Interviewer: The target is bacterial phosphopantetheine adenylyltransferase: MSTAVFPGSFDPVTTGHVDLIRRASRMFDRLVVGVLVNSAKQPLFSKEERVAMLREITADQDNIEVSSFEGLLVDFVKEQHADAIVRGLRTPGDFEYELPLAQANHKLSVQADTIFLASAPEYSYISSSAVRELLRYQADISGYVPETVLRYMREHGVVSN

The starting binder is a nanobody: DVQLVESGGGLVQAGGSLRVSCAASGRTFSISLVGWFRQAPGKEREFVAAITWFLGKTYYADSVKGRFTISRDSAKNTVYLQMNSLKPEDTAVYYCAAAEEVSVSKLRLPSFYEYWGQGTQVTVSS

The predicted pose of the binder on its target:
């Protein structure tokens, strides 16, 4: 039984994240979407909100689990008995950032192998950071987040007007 | 734990409308899915509709699509089932159920739900 972890902050989850998660779930018997909890900044959504959104978004695939974690990714990988870490690459800059992290994780645990999944071209400009920046300027974020998430944001005053 | 109380059942003529409610209390933040099931005399309990608690995604049995609408009010911890164009075949005890997990493949199964109300009778006269 193969298990992978797809880690991220998902603050918020984007359409690009969902595409990668669904594609990764077809490659492994079990996929754990790992919601990283950190205390460094004011997140757009609480840990509980992010986990709940992801669970409902992925509810149509029973081999996807969503769990939060704090601390080292390699410890989470061990806890989940995972065979691999899956990360998405949208741009060459993502690769420059992600490769050293993957190497460091593998040095910490030989079982922490990272597999990179290329984002479809239509998601190359979509990121949680882009969403947060567009929200700051009250720009339209349609297509950046799942429609159910956008509705939630409107209902809870995250999207002004 | 979680407690569910249905209300709003009653007698209604065919073609009429009725709204049933399910009030949740206790550890309600652990709920991810609320479903409505019904059981007519001599029949097995069957799925009617479900709604995901957080994002409000809805699911319906084919027999009720277009006639029934499930909704929720998170501020009141209440789920509603608006039943329109009622038929005598809709006569049943309607049960509210809740689960801590959400699964599209399992949400139609009574065994997936951990918490159940005692039911409310809906009777549709011809």
């Amino acid at each position: 039984m193969s298990t992978a972890v797809f880690p991220g902050s998902f603050d918020p989850v984007t359409t690009g994240h969902v595409d990668l998660i669904r594609r990764a779930s077809r490659m492994f018997d079990r996929l754990v979407v790992g919601v990283l909890v950190n205390s460094a900044k004011q997140p757009l959504f609480s840990k509980e909100e992010r986990v709940a959104m992801l669970r409902e978004i992925t509810a149509d695939q029973d081999n996807i689990e969503v769990s939060s974690f704090e601390g080292l990714l390699v410890d989470f990988v061990k806890e989940q008995h995972a065979d691999a870490i899956v990360r998405g690459l949208r741009t060459p800059g993502d690769f420059e950032y992600e490769l050293p992290l993957a190497q460091a994780n593998h040095k910490l645990s030989v079982q922490a192998d990272t597999i990179f999944l290329a984002s479809a071209p239509e998601y190359s400009y979509i990121s949680s950071s882009a969403v947060r920046e567009l929200l700051r300027y009250q720009a339209d974020i349609s297509g950046y987040v799942p429609e159910t998430v956008l509705r939630y944001m409107r209902e809870h005053g995250v999207v002004s007007n | 734990d979680v407690q569910l109380v249905e209300s709003g059942g009653g007698l209604v003529q065919a073609g009429g409308s009725l709204r049933v409610s399910c009030a949740a209390s206790g550890r309600t933040f652990s709920i991810s899915l609320v479903g409505w099931f019904r059981q007519a005399p001599g029949k097995e309990r069957e799925f009617v509709a479900a709604i995901t608690w957080f994002l409000g995604k809805t699911y319906y049995a084919d027999s009720v699509k277009g006639r029934f609408t499930i909704s929720r009010d998170s501020a009141k911890n209440t789920v509603y089932l608006q039943m329109n164009s009622l038929k005598p075949e809709d006569t049943a005890v309607y049960y509210c159920a809740a689960a801590e997990e959400v699964s599209v493949s399992k949400l139609r199964l009574p065994s997936f739900y951990e918490y159940w109300g005692q039911g409310t009778q809906v009777t549709v006269s011809s």

How does it sit?

Designer: Every structure and outcome here is a prediction, with no binding measurements behind it. Numbering runs sequentially along each chain, not by an antibody scheme. The binder's CDR2 loop gathers around target Glu56, which hydrogen-bonds to binder Thr52 and the loop's backbone. Binder Leu55 lies against target Met53, Glu56, Ile57, Thr148, Val149 and Tyr152, all in helices. CDR3 extends to the target loop carrying Ala59, Asp60 and Asp62.

Interviewer: What does Val104Ile do in CDR3?

Designer: It is predicted to weaken binding greatly. Isoleucine keeps valine's backbone hydrogen bond to target Ala59 and its packing against Ala59 and Asp60. However, binder Lys57 loses its hydrogen bond to target Glu56, and binder Val102 leaves target Arg55 and Glu56. The extra bulk may shift the binder.

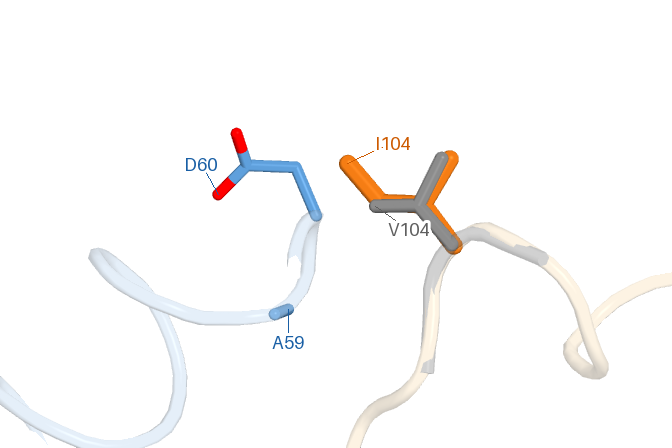
Val104Ile beside target Ala59 and Asp60, with the old side chain gray, the new one orange and target residues blue. Each close-up shows one of several predicted models, with close polar atoms joined by dashes; the text counts only contacts that most of the models share.

Interviewer: And Trp53Phe in CDR2?

Designer: Predicted affinity decreases. Either ring only grazes target Glu56, but binder Val102 again loses contact with target Arg55 and Glu56, so tryptophan may support the interface indirectly.

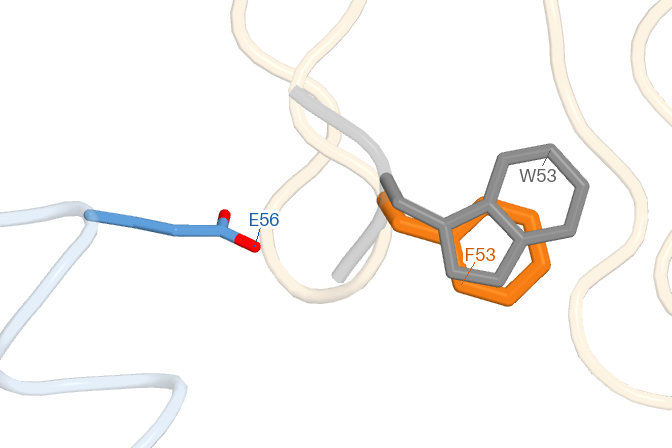
Trp53Phe near target Glu56.

Interviewer: What about Lys57Ile?

Designer: This mutant is predicted to bind far better and becomes the working design. Lysine's hydrogen bond to the backbone of target Glu56 gives way to packing against that residue, while contact with target Thr148 remains. The backbone of binder Gly56 also gains a hydrogen bond to target Arg151. A compact nonpolar side chain may fit better than a positive charge near that arginine.

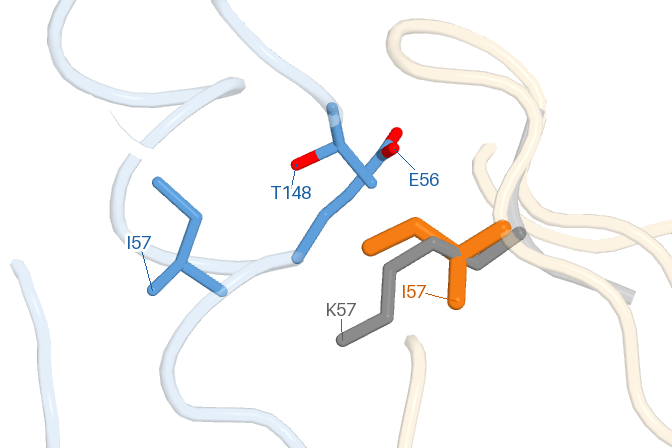
Binder Lys57Ile with target Glu56, Ile57 and Thr148.

Interviewer: How does Phe54Val fare?

Designer: It is expected to enhance affinity, and it is carried forward. Valine gives up the ring's contacts with target Glu49 and Met53 but keeps Ala52, Tyr152 and the backbone hydrogen bond to Glu56. Binder Val102 regains target Arg55, a contact lost with Lys57Ile. Perhaps the smaller residue lets both loops settle.

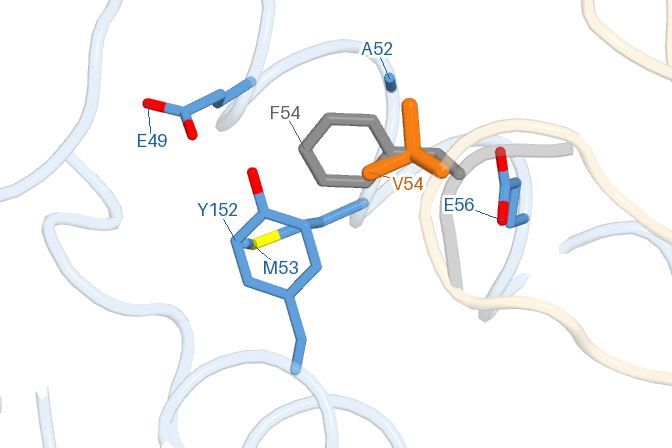
Phe54Val among target Glu49, Ala52, Met53, Glu56 and Tyr152.

Interviewer: What happens with Ser32Arg + Leu55Trp + Gly56Ala + Ser103Asn?

Designer: Predicted affinity decreases sharply, and the binder can no longer be placed reliably. Tryptophan might crowd the site of binder Leu55, and binder Ser103 had hydrogen-bonded to target Asp62, but no one substitution can be blamed.

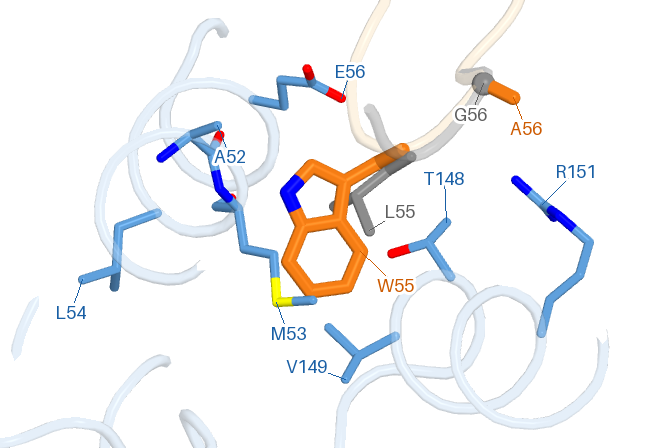
Leu55Trp and Gly56Ala overlaid on the earlier pose, near target Met53, Glu56, Thr148 and Arg151.

Interviewer: And Val54Tyr?

Designer: That is computed to be unfavorable. Tyrosine, like valine, touches target Ala52 and Tyr152 and keeps the backbone bond to Glu56. The contacts don't explain the loss, though both aromatic residues here trail valine.

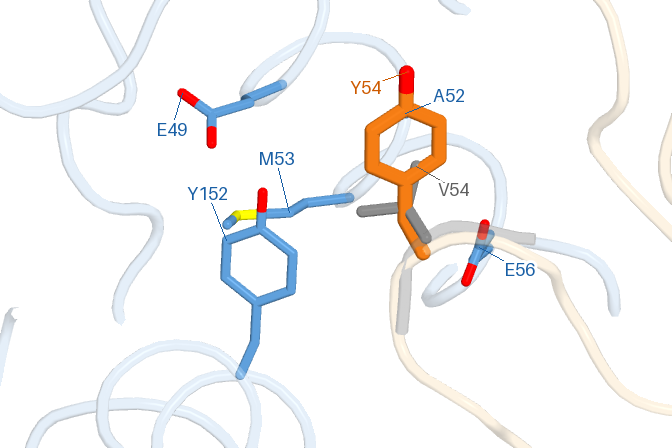
Val54Tyr with target Glu49, Ala52, Met53, Glu56 and Tyr152.

Interviewer: What about Val54Ile?

Designer: Predicted affinity is essentially unchanged, as are the contacts, so valine stays. This patch of helix seems to prefer a branched aliphatic side chain to a ring.

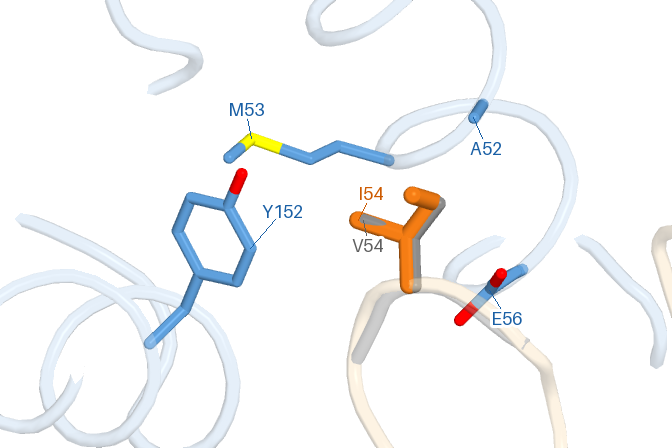
Val54Ile beside target Ala52, Met53, Glu56 and Tyr152.

Interviewer: What does Glu101Asp do?

Designer: It is computed to be neutral and is not kept. Neither side chain makes lasting contact with the target, which may be why shortening this CDR3 residue matters little.

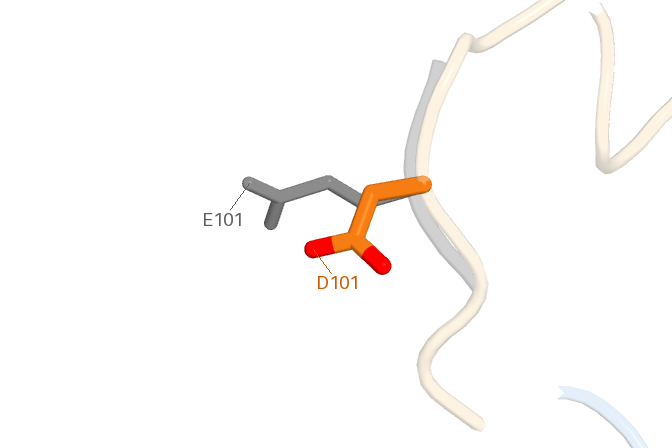
Glu101Asp, with no target residue close enough to draw.

Interviewer: And its neighbor, Val102Phe?

Designer: This mutant is predicted to bind far worse. Valine rests against target Arg55, Glu56 and Ala59, and phenylalanine loses Arg55. Binder Ser103 also loses its hydrogen bond to target Asp62, while binder Val104 loses its backbone bond to target Ala59 and its contact with Asp60. The ring probably pushes CDR3 away from the target loop.

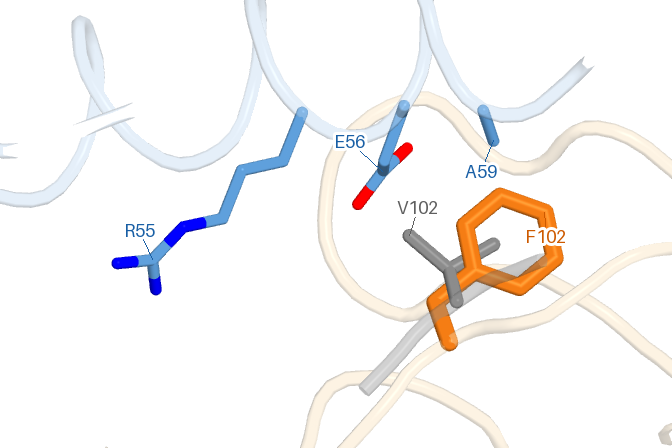
Val102Phe with target Arg55, Glu56 and Ala59.

Interviewer: How about Leu55Tyr + Gly56Asp + Ile57Tyr + Val104Asp?

Designer: The combination is expected to reduce affinity greatly, and no dependable pose emerges. It replaces aliphatic packing residues and brings negative charges toward target Glu56 and Asp60. Either could hurt, but the effects can't be separated.

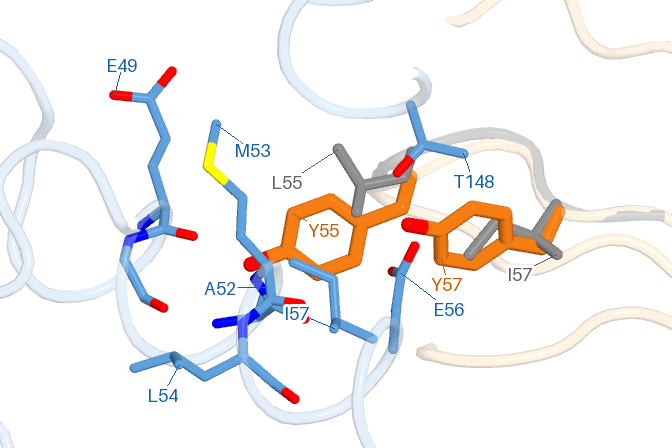
Leu55Tyr and Ile57Tyr laid onto the earlier pose, near target Met53, Glu56, Ile57 and Thr148.

Interviewer: And Thr52Ile + Leu55Ile + Gly56Gln + Val102Tyr?

Designer: That set is computed to be highly unfavorable, leaving the binder's position uncertain. Isoleucine lacks the hydroxyl that binder Thr52 offers target Glu56, and Val102Tyr may repeat the trouble with Val102Phe. Both are only possible causes.

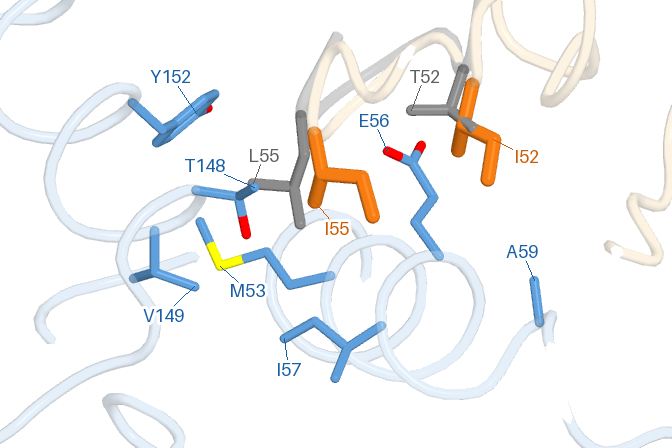
Leu55Ile and Thr52Ile on the earlier pose, with target Met53, Glu56, Ala59 and Tyr152.

Interviewer: What does Leu55Val do alone?

Designer: It is predicted to weaken binding severely. The backbone hydrogen bonds to target Glu56 and Arg151 survive, as does packing against Met53, Glu56 and Thr148. But valine no longer reaches target Ile57, Val149 or Tyr152. Leucine's extra length appears necessary to cover that hydrophobic surface.

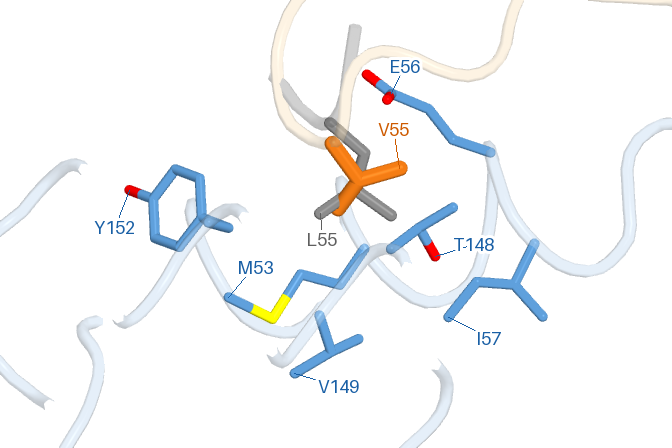
Leu55Val among target Met53, Glu56, Ile57, Thr148, Val149 and Tyr152.

Interviewer: What about Thr52Ile + Val54Ile + Ser103Ala + Val104Ile?

Designer: Predicted affinity decreases steeply, with no trustworthy placement. The binder hydroxyls that bonded to target Glu56 and Asp62 are gone. Val54Ile was tolerated alone, whereas Val104Ile hurt the starting design, but their shares here are unknown.

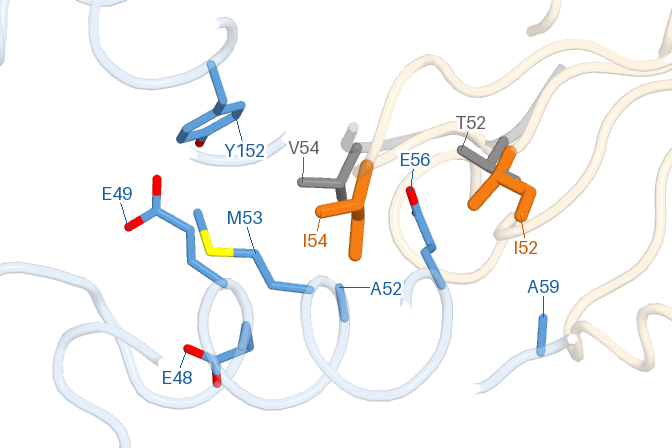
Val54Ile and Thr52Ile superimposed on the earlier pose, near target Ala52, Glu56, Ala59 and Tyr152.

Interviewer: And Ser32Phe + Thr52Asn + Leu55Tyr + Ser103Ala?

Designer: This mutant is predicted to bind much worse, and its pose is too uncertain to read contacts from. It alters the binder's well-packed Leu55 along with hydrogen-bond partners of target Glu56 and Asp62, so several explanations fit.

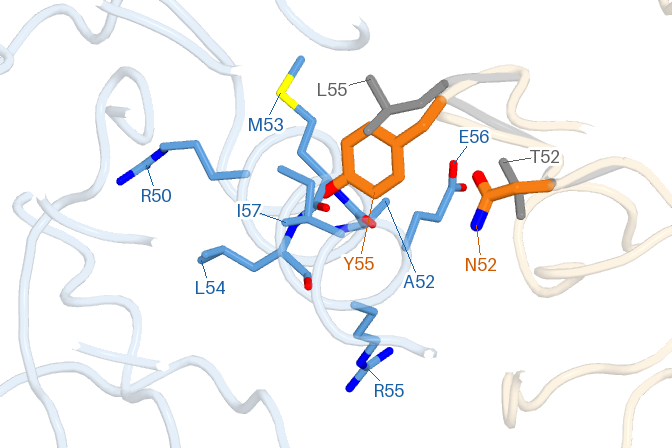
Leu55Tyr and Thr52Asn on the earlier pose, beside target Met53, Arg55, Glu56 and Ile57.

Interviewer: What happens with Ser32Tyr + Gly56Leu + Leu107Met + Glu114Asn?

Designer: Predicted affinity increases, and all four enter the working design. In CDR1, Ser32 only brushed target Glu56, whereas tyrosine lies against target Ala52 and Arg55 and hydrogen-bonds to that arginine. Binder Leu56 makes a backbone hydrogen bond to target Arg151, which glycine only skimmed in the preceding working design. Binder positions 107 and 114 have no persistent target contact before or after. Tyrosine is a plausible contributor, but its effect isn't isolated.

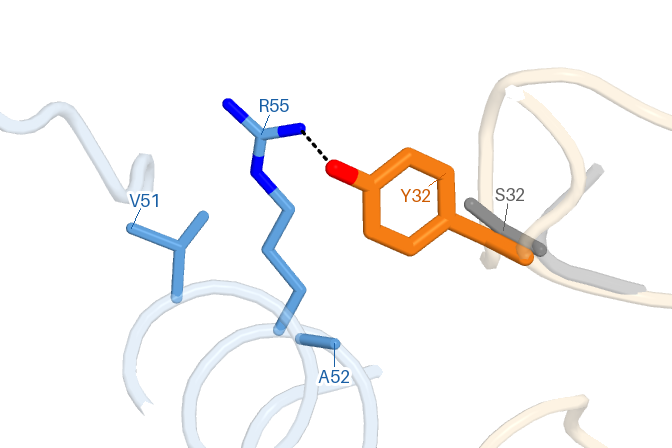
Ser32Tyr with target Val51, Ala52 and Arg55.

Interviewer: How does Tyr32Met compare?

Designer: It is predicted to bind about equally well, so tyrosine stays. Methionine keeps the packing against target Ala52 and Arg55 without the hydrogen bond, suggesting that this bond is dispensable.

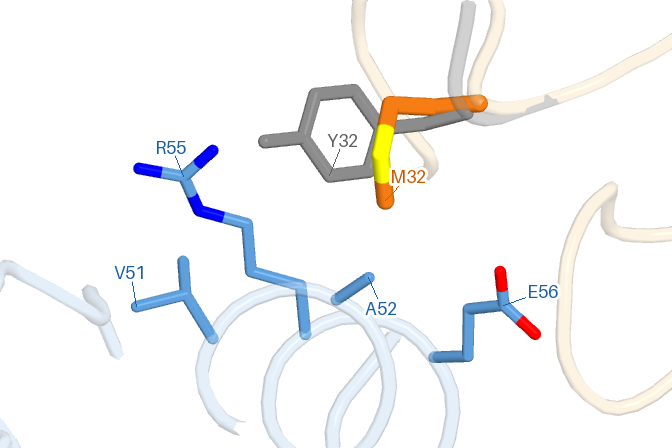
Tyr32Met near target Val51, Ala52, Arg55 and Glu56.

Interviewer: And Ser105Ile?

Designer: Expected affinity holds steady, and serine is retained. Isoleucine loses the hydrogen bond to target Asp62 and finds no stable contact in its place. Binder Ser103 also bonds to that aspartate, which may be enough.

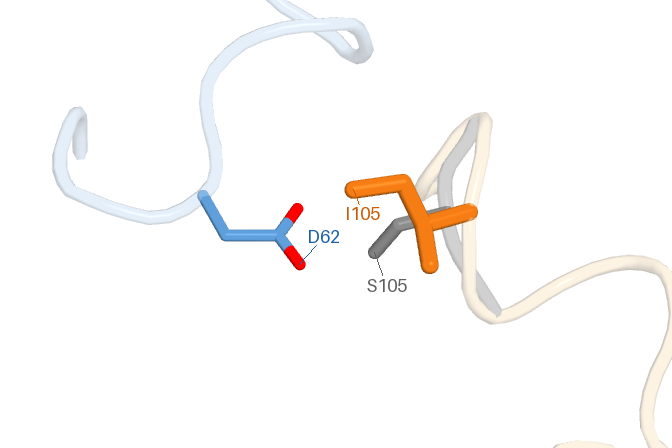
Ser105Ile beside target Asp62.

Interviewer: Which design comes out best overall?

Designer: The one carrying Ser32Tyr + Phe54Val + Gly56Leu + Lys57Ile + Leu107Met + Glu114Asn. It is predicted to bind far better than the starting design, with a confidently modelled interface. Its sequence is: DVQLVESGGGLVQAGGSLRVSCAASGRTFSIYLVGWFRQAPGKEREFVAAITWVLLITYYADSVKGRFTISRDSAKNTVYLQMNSLKPEDTAVYYCAAAEEVSVSKMRLPSFYNYWGQGTQVTVSS

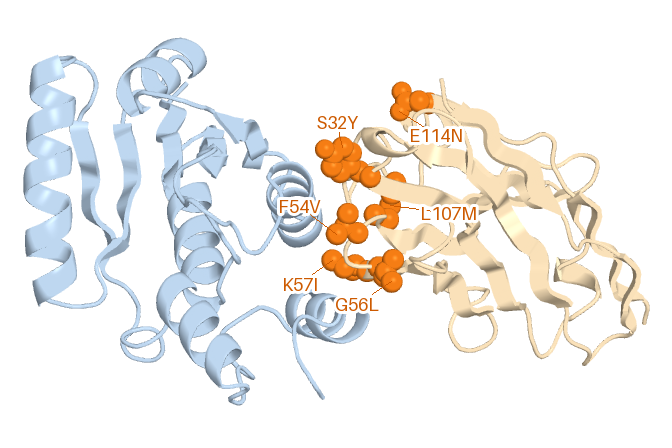
The whole final complex, with the target pale blue, the binder pale orange and side chains that differ from the start as orange spheres.

Interviewer: So what does this target want from a binder?

Designer: The predictions favor well-sized aliphatic side chains in the binder's CDR2: leucine at 55 to reach across the helices, isoleucine at 57, and valine or isoleucine at 54. The best design also keeps binder Trp53, and the hydrogen bonds from Thr52 and the loop's backbone to target Glu56, although Thr52 is never changed alone. At binder position 32, tyrosine and methionine serve about equally against target Ala52 and Arg55.

In CDR3, they favor valines at 102 and 104, close to the target loop, with binder Ser103 bonding to target Asp62. Binder positions 101 and 105 look more forgiving. They argue against rings at 54 or 102, shortening Leu55, enlarging Val104, or replacing several core contact residues at once.